# Fitting a nanobody to a helical site on a CARD domain-containing protein

A phenylalanine projects from a helix of the target, a CARD domain-containing protein from the Microgenomates group, with a histidine and several acidic residues nearby. The binder is a 121-residue nanobody.

Target sequence: MTDKAKAKAIVTLENLRLVESEIFRVASRHGVKSVDELDNLITKGKLSEDKVGEDLFRLDHLISEKDRLEKELKKLSVKKSYAWKSLQDLL

Starting binder: QWQLVESGGGLVQAGGSLRLSCTASGFAVSKHGMAWYRQTAGNEREWVAFILIEGANLYAKSVKGRFTISRDNAKNTVYLQMNSLKPEDTAVYYCATLDYLGGDLEPREYWGQGTPVTVSS

The two are predicted to dock like this:
Amino acid sequence: MTDKAKAKAIVTLENLRLVESEIFRVASRHGVKSVDELDNLITKGKLSEDKVGEDLFRLDHLISEKDRLEKELKKLSVKKSYAWKSLQDLL
Amino acid sequence: QWQLVESGGGLVQAGGSLRLSCTASGFAVSKHGMAWYRQTAGNEREWVAFILIEGANLYAKSVKGRFTISRDNAKNTVYLQMNSLKPEDTAVYYCATLDYLGGDLEPREYWGQGTPVTVSS
């Protein structure tokens, strides 16, 4: 992997880690681990859409960003777990 | 530079209809979730409707069934169709979106200047 490709992989992985952490934080605000769990609570009437609608809007943007970053890693022929281990070896 | 400009507000009688427009510049409305908020005097802005990036729509309970959010990608414009209007819908209506500044997890919020709507009895 070129030095330029390594630098891009490092930044992409760091951003992906941060985005995933934020997704978890927003979901945890409602006692769940994922957007699917949050939606299920709303469907079952255990949470009102009024209380969580803004978090759903934010999560929609975060998931779109996560997908973009994962696509960037795929272009670099890098899996998140494999690349994280390789990145640790470089640091 | 991202900008949002709302239009279409005005005075309308209860039971009437009004369509708000939000024209975006600097980005494509097809690539971002878009929101309508409203604010009454002395209160915080409250969300009204969201159109998600993938196209699903969300509505606040107070407007569900009466309001419809939509977008026209060719005009780079988001609409809020407001039917069966009530005096309680009187507010300044704002269009909004989020942008992630690369490498930064705090999204930047973009807001229009608002369009006032008055619903009379």

Every structure and binding verdict here comes from computation rather than measurement. Numbering is sequential along each chain, not by an antibody scheme.

That phenylalanine is target Phe57, initially surrounded by binder Ala35 in CDR1, Phe50 and Leu52 in CDR2, and Leu98 in CDR3. Each design makes replacements in the binder and is compared with the parent sequence, the best so far, which changes only where stated.

## The central helix and its margins

Does p.Phe50Leu/p.Gly103Ala improve predicted binding to the target?

Prediction: No, it makes binding worse. Binder Phe50 lies against target Gly53, Glu54 and Phe57, while Gly103 in CDR3 grazes target Asn15. The variant cannot be placed reliably, so its contacts are unknown. Losing the ring is a plausible cause, but the replacements are not separated.

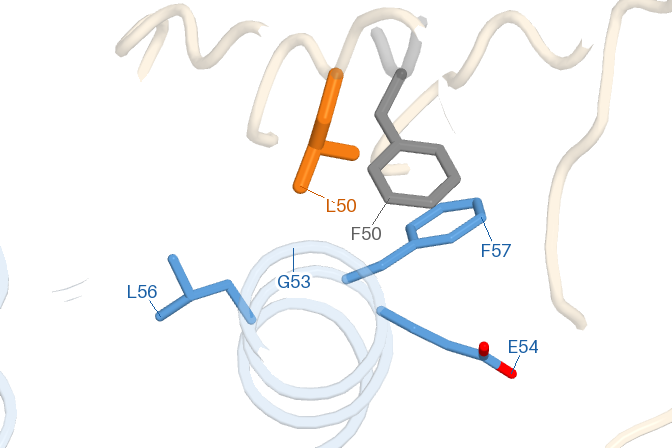
The p.Phe50Leu site, with the old side chain gray, the new one orange, and target Gly53, Glu54, Leu56 and Phe57 blue. The close-ups each come from a single predicted structure, whose polar contacts are dashed; the text goes by what most predictions agree on, which may be fewer bonds.

Is p.Leu101Ser expected to make a better or a worse binder?

Prediction: A better binder, and the new parent sequence. In CDR3, Leu101 has no consistent partner, whereas serine brushes target Glu65 and Arg68. A small polar residue may suit this charged margin better than an unused hydrophobic one.

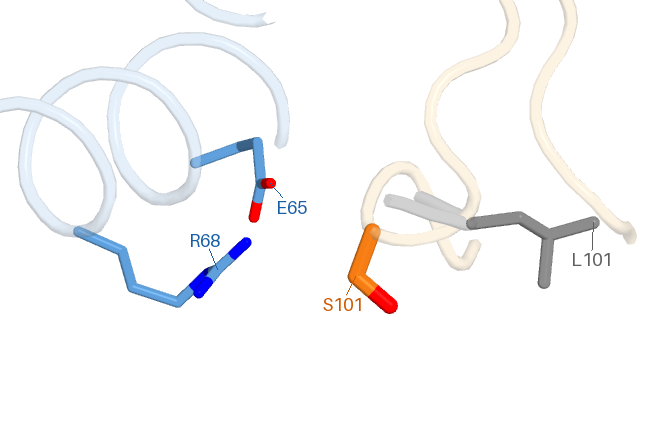
The p.Leu101Ser site near target Glu65 and Arg68, with the old binder laid onto the new pose.

What does p.Leu52Arg/p.Tyr100Phe do to the modelled strength of the complex?

Prediction: It weakens it. Binder Arg52 forms salt bridges with target Asp39 and Asp60 but gives up leucine's contact with target Phe57. In CDR3, Phe100 keeps tyrosine's target partners: Arg58, His61, Leu62 and Glu65. The new charge pairs may not repay the lost nonpolar packing, though either replacement could contribute.

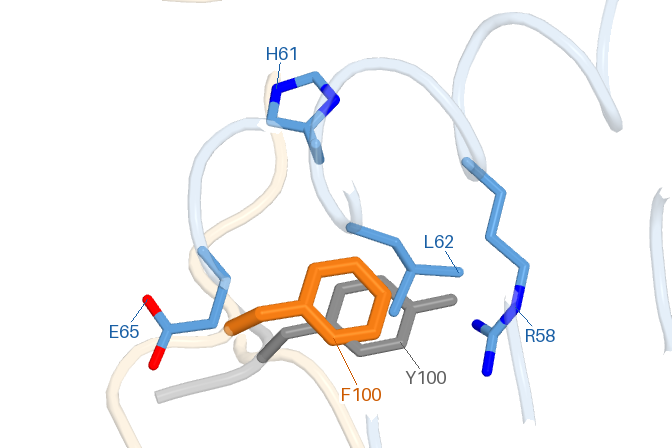
The p.Tyr100Phe site with target Arg58, His61, Leu62 and Glu65.

What is the net effect of p.Phe50Leu/p.Leu98Ile on computed binding?

Prediction: A net loss. Binder Leu50 still meets target Gly53 and Phe57 but no longer reaches Glu54. Binder Ile98 retains target Phe57 and His61 and adds Arg58. A flat ring probably covers the helix at its glycine better than leucine can, although this pair alone cannot establish that.

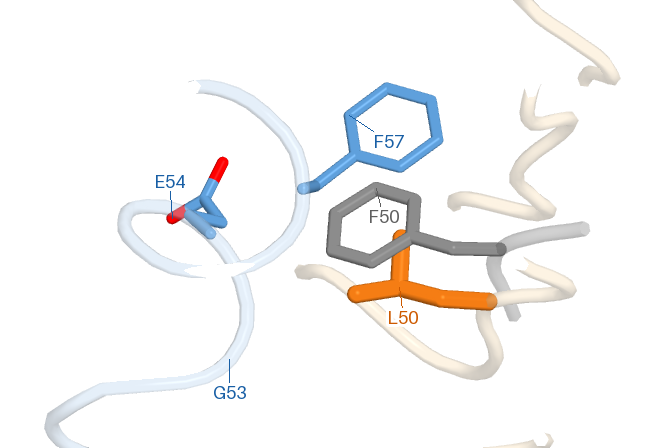
The p.Phe50Leu site with target Gly53, Glu54 and Phe57.

## The acidic patch and outer loops

Does p.Glu54Ala/p.Ala56Arg improve predicted binding?

Prediction: Yes, and both CDR2 replacements carry forward. The binder's Glu54 sits at the edge of target Asp60, acid beside acid; Ala54 instead makes a backbone hydrogen bond to it. Binder Arg56 forms salt bridges with target Asp39 and Glu49, where alanine had no lasting contact. Either change could improve the charge match.

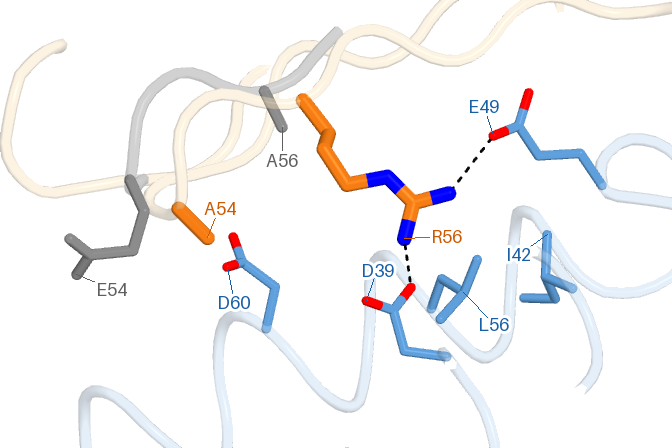
The p.Glu54Ala/p.Ala56Arg sites with target Asp39, Ile42, Glu49, Leu56 and Asp60.

Would p.Lys31Leu give a better or a worse binder in the model?

Prediction: Neither; it stays comparable. Neither lysine nor leucine at this CDR1 position engages the target consistently, which probably explains the indifference to charge.

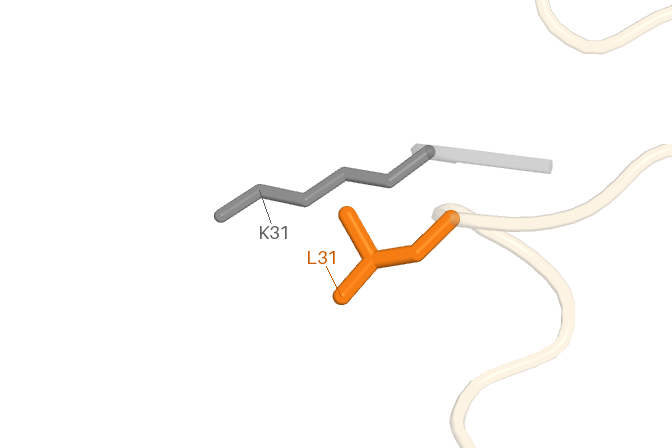
The p.Lys31Leu site, with no target residue close enough to draw.

## CDR3 and the neighboring helix

How does p.Leu98Arg/p.Leu105Tyr affect the expected strength of the complex?

Prediction: It does nothing notable. Binder Arg98 keeps contact with target Phe57 and His61 and gains a salt bridge to target Glu54, but approaches the target's positive Arg58. Binder Tyr105 retains target Leu18 and adds Glu22. Attraction and repulsion may roughly cancel.

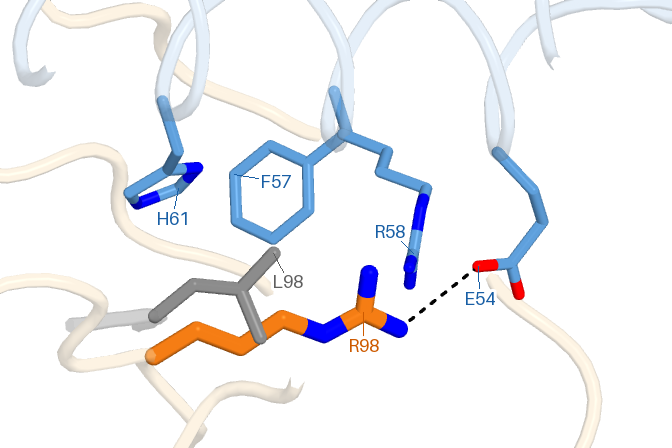
The p.Leu98Arg site with target Glu54, Phe57, Arg58 and His61.

What happens to predicted binding when the parent sequence receives p.Asn57Thr/p.Asp104Pro?

Prediction: A net gain, and both replacements are kept. Neither old residue has a steady partner. Binder Thr57 now skims target Glu49, and Pro104 rests against target Leu18 and Val19. That nonpolar packing may help, though its share is not isolated. The gain comes despite binder Ile53 losing target His61 and binder Ala54 losing its hydrogen bond.

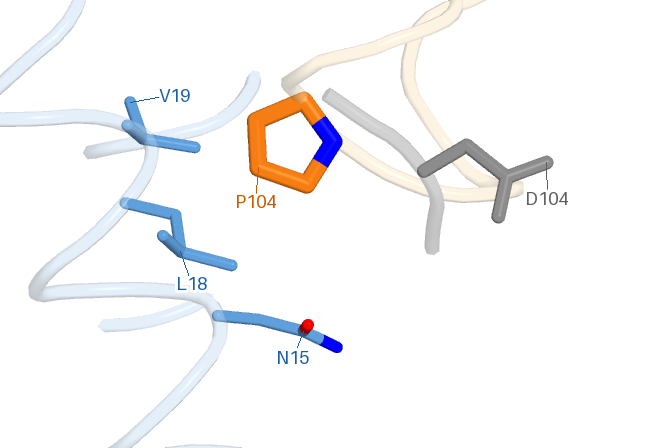
The p.Asp104Pro site with target Asn15, Leu18 and Val19, the old binder overlaid on the new pose.

## Around target Phe57 and His61

Does p.Phe50His improve modelled binding?

Prediction: No, it makes binding worse. Binder His50 keeps target Gly53 and Phe57, even hydrogen bonding to the glycine backbone, but loses target Glu54. Binder Arg56 also loses its bridge to target Glu49. Together with the leucine designs, this single replacement suggests a preference for a broad, nonpolar ring.

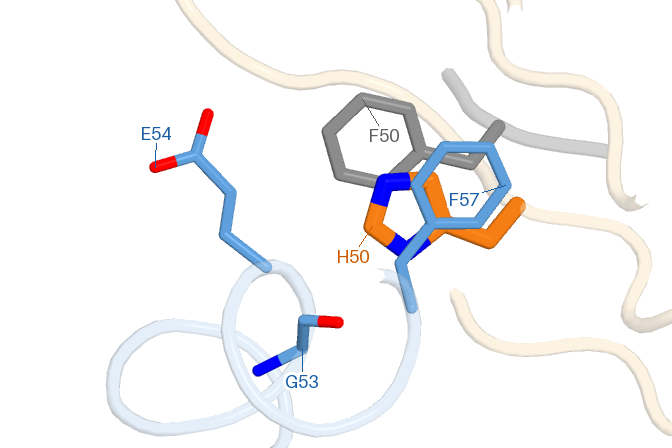
The p.Phe50His site with target Gly53, Glu54 and Phe57.

Is the binder predicted to be better or worse with p.Leu98Pro?

Prediction: Neither; it remains comparable. Proline meets target Phe57 and His61 as leucine does. Elsewhere, binder Tyr100 gains a hydrogen bond to target Arg58, while binder Tyr37 loses one to target Glu54. The position appears accommodating, with the surrounding changes perhaps balancing out.

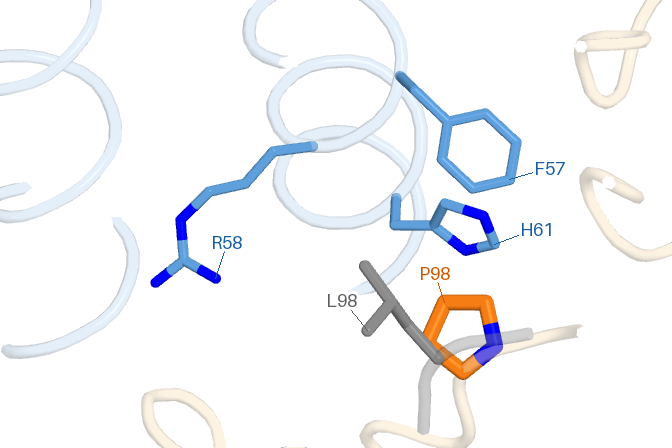
The p.Leu98Pro site with target Phe57, Arg58 and His61.

What does p.Leu52Tyr/p.Thr57Lys do to the computed strength of the complex?

Prediction: It weakens it greatly. The binder adopts a different pose, in which Tyr52 hydrogen bonds to target Asp39 and lies against Leu56 and Asp60, abandoning target Phe57. Binder Lys57 loses threonine's light touch on target Glu49. Tyrosine may be too bulky for leucine's place, but the two effects are entangled.

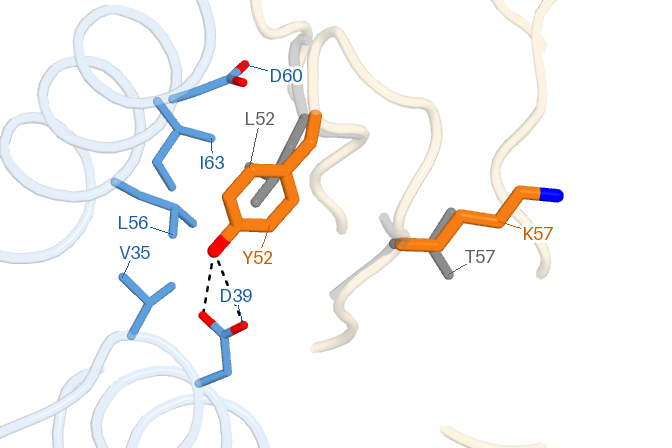
The p.Leu52Tyr/p.Thr57Lys sites with target Val35, Asp39, Leu56, Asp60 and Ile63, the old binder overlaid on the new pose.

What net change in binding is expected from p.Gly33Tyr/p.Ser101Thr?

Prediction: A large loss. In CDR1, Gly33 makes a backbone hydrogen bond to target His61, while binder Ser101 is peripheral. No dependable arrangement emerges for the variant. Crowding by tyrosine at this close approach is a reasonable inference, without ruling out threonine.

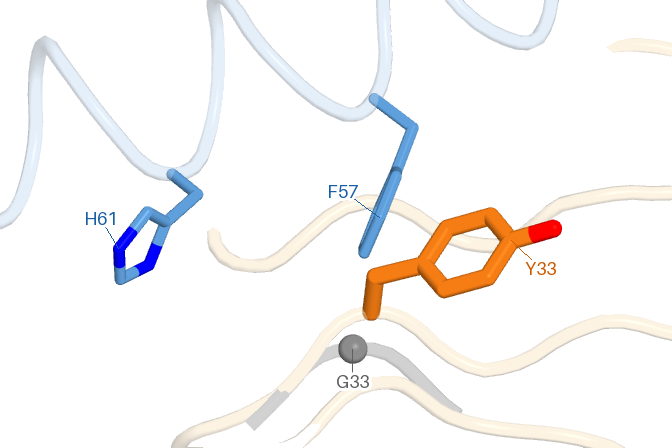
The p.Gly33Tyr site with target Phe57 and His61.

Does p.Ala35Gly/p.Tyr100Asn improve predicted binding?

Prediction: No, binding worsens. Without alanine's methyl group, binder Gly35 hardly reaches target Phe57. Binder Asn100 trades tyrosine's broad packing for a hydrogen bond to the backbone of target His61. Both replacements remove contact surface, and either may be costly.

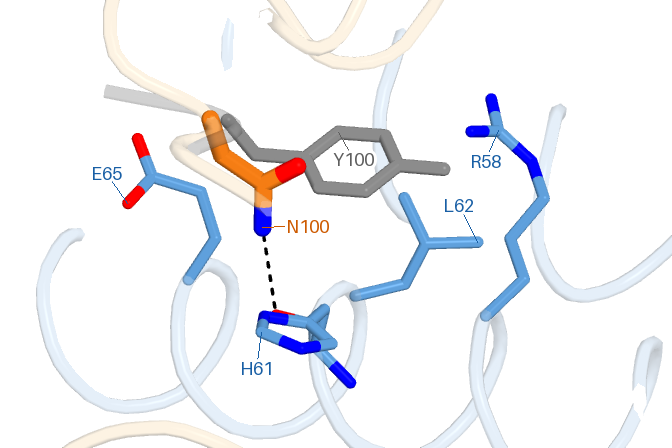
The p.Tyr100Asn site with target Arg58, His61, Leu62 and Glu65.

Should we expect a better or a worse binder from p.Ala35Leu/p.Ile53Trp?

Prediction: A far worse binder. In the parent sequence, Ala35 fits against target Phe57, and Ile53 meets target Asp60 through packing and a backbone hydrogen bond. Either larger side chain might obstruct that fit, but the variant's placement is too uncertain to tell.

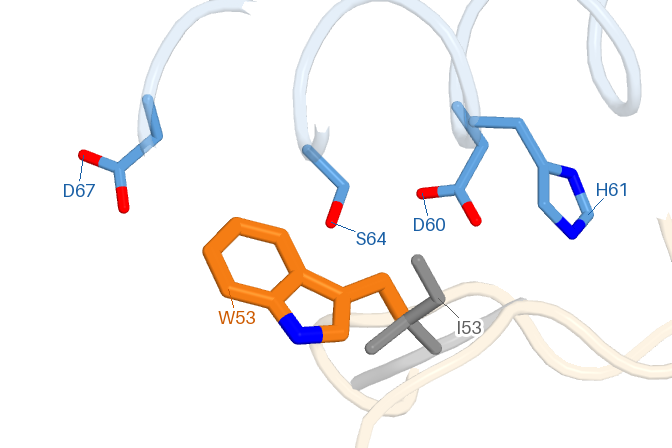
The p.Ile53Trp site with target Asp60, His61, Ser64 and Asp67.

What does p.Leu98Ile alone do to the modelled strength of the complex?

Prediction: Nothing notable. Isoleucine preserves the nonpolar contacts with target Phe57 and His61. This points to p.Phe50Leu as the likelier liability in their earlier pairing, although the parent sequence has since changed.

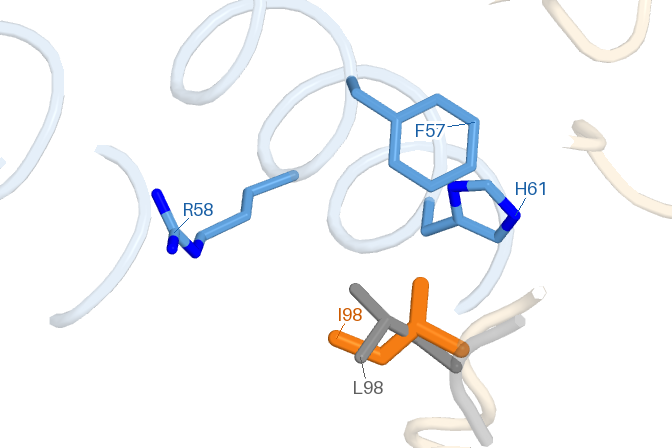
The p.Leu98Ile site with target Phe57, Arg58 and His61.

## Along the helix from target Glu49 to Glu65

What is the net effect of p.Leu52Ala/p.Gly102Leu on predicted binding?

Prediction: A large loss. Binder Ala52 loses target Phe57 and only grazes Asp60, while binder position 102 has no stable contact before or after. The pose shifts, and framework residues Tyr37 and Trp47 lose contacts with target Glu54. Alanine may leave a gap, though an indirect effect of Leu102 remains possible.

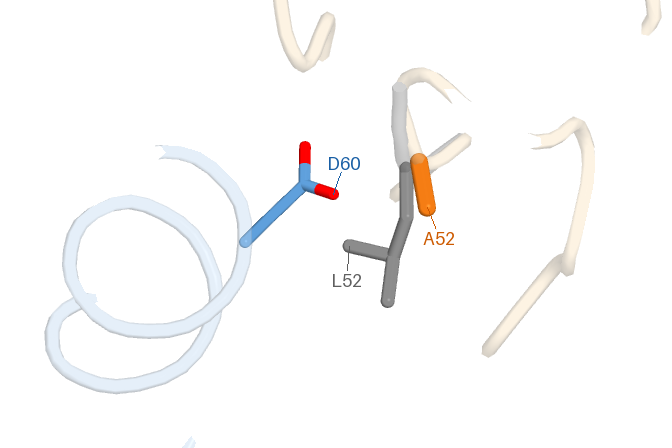
The p.Leu52Ala site with target Asp60, the old binder overlaid on the new pose.

Does p.Gly33Glu/p.Ser101Arg improve computed binding?

Prediction: No, it makes binding worse. Binder Glu33 touches target Phe57, Asp60 and His61 and hydrogen bonds to the histidine backbone, but puts its negative charge beside Asp60. Binder Arg101 loses serine's faint contacts, and binder Leu98 loses target His61. Repulsion and crowding may outweigh the added contacts; neither replacement is tested alone.

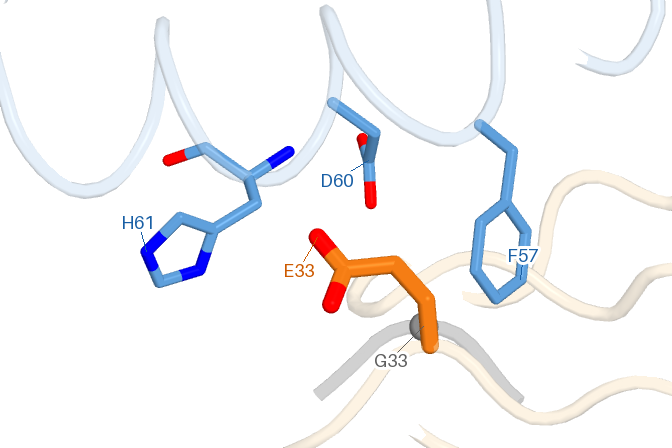
The p.Gly33Glu site with target Phe57, Asp60 and His61.

Is p.Leu58Gly predicted to give a better or a worse binder?

Prediction: A far worse binder. In CDR2, Leu58 leans against target Glu49 and Leu56; glycine keeps only a trace of the Glu49 contact. This single replacement suggests that the leucine-to-leucine packing matters, although glycine may also loosen the binder's backbone.

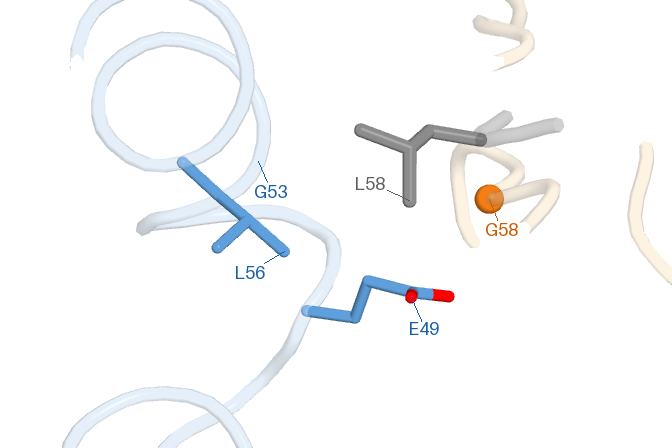
The p.Leu58Gly site with target Glu49, Gly53 and Leu56.

What does p.His32Phe/p.Tyr100Phe do to the expected strength of the complex?

Prediction: Nothing notable. Either residue at position 32 in CDR1 merely brushes target His61, and binder Phe100 keeps tyrosine's partners. The hydroxyl therefore seems dispensable, which casts suspicion on Arg52 in the earlier design containing Phe100.

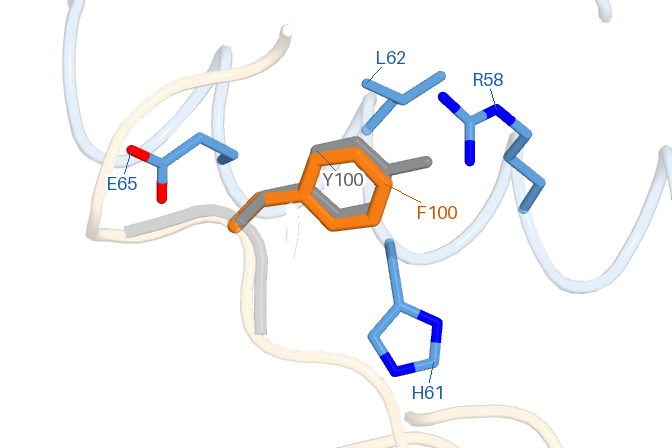
The p.Tyr100Phe site with target Arg58, His61, Leu62 and Glu65.

## The whole interface

The best design carries p.Glu54Ala/p.Ala56Arg/p.Asn57Thr/p.Leu101Ser/p.Asp104Pro. It ranks far above the start in predicted binding, and its interface is modelled with moderate confidence.

Best sequence: QWQLVESGGGLVQAGGSLRLSCTASGFAVSKHGMAWYRQTAGNEREWVAFILIAGRTLYAKSVKGRFTISRDNAKNTVYLQMNSLKPEDTAVYYCATLDYSGGPLEPREYWGQGTPVTVSS

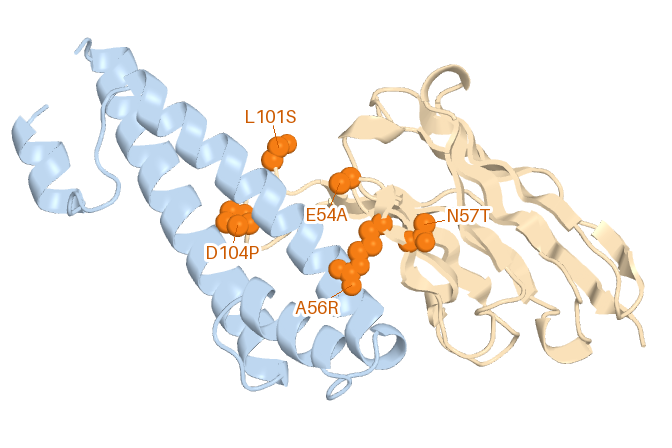
The whole final complex, with the target pale blue, the binder pale orange, and side chains that differ from the start as orange spheres.

The predictions favor a closely fitted nonpolar surface over the target's central helix. On the binder, that means a phenyl ring at 50 over target Gly53 and Phe57, and leucine at 58 against target Leu56, both supported by single replacements. Paired replacements suggest keeping leucine at 52, glycine at 33, alanine at 35 and an aromatic ring at 100.

Around this core, the favored designs match the local chemistry. They place a small polar residue at binder 101 and, on evidence from pairs, a neutral residue at 54 and arginine at 56 facing the target's acids, with proline at 104 against target Leu18 and Val19. Binder positions 31 and 98 tolerate change, as 32 and 105 appear to.

The predictions argue against adding bulk where the binder approaches target Phe57 and His61, placing acids beside target Asp60, or trading fitted hydrophobic contacts for a new hydrogen bond or salt bridge.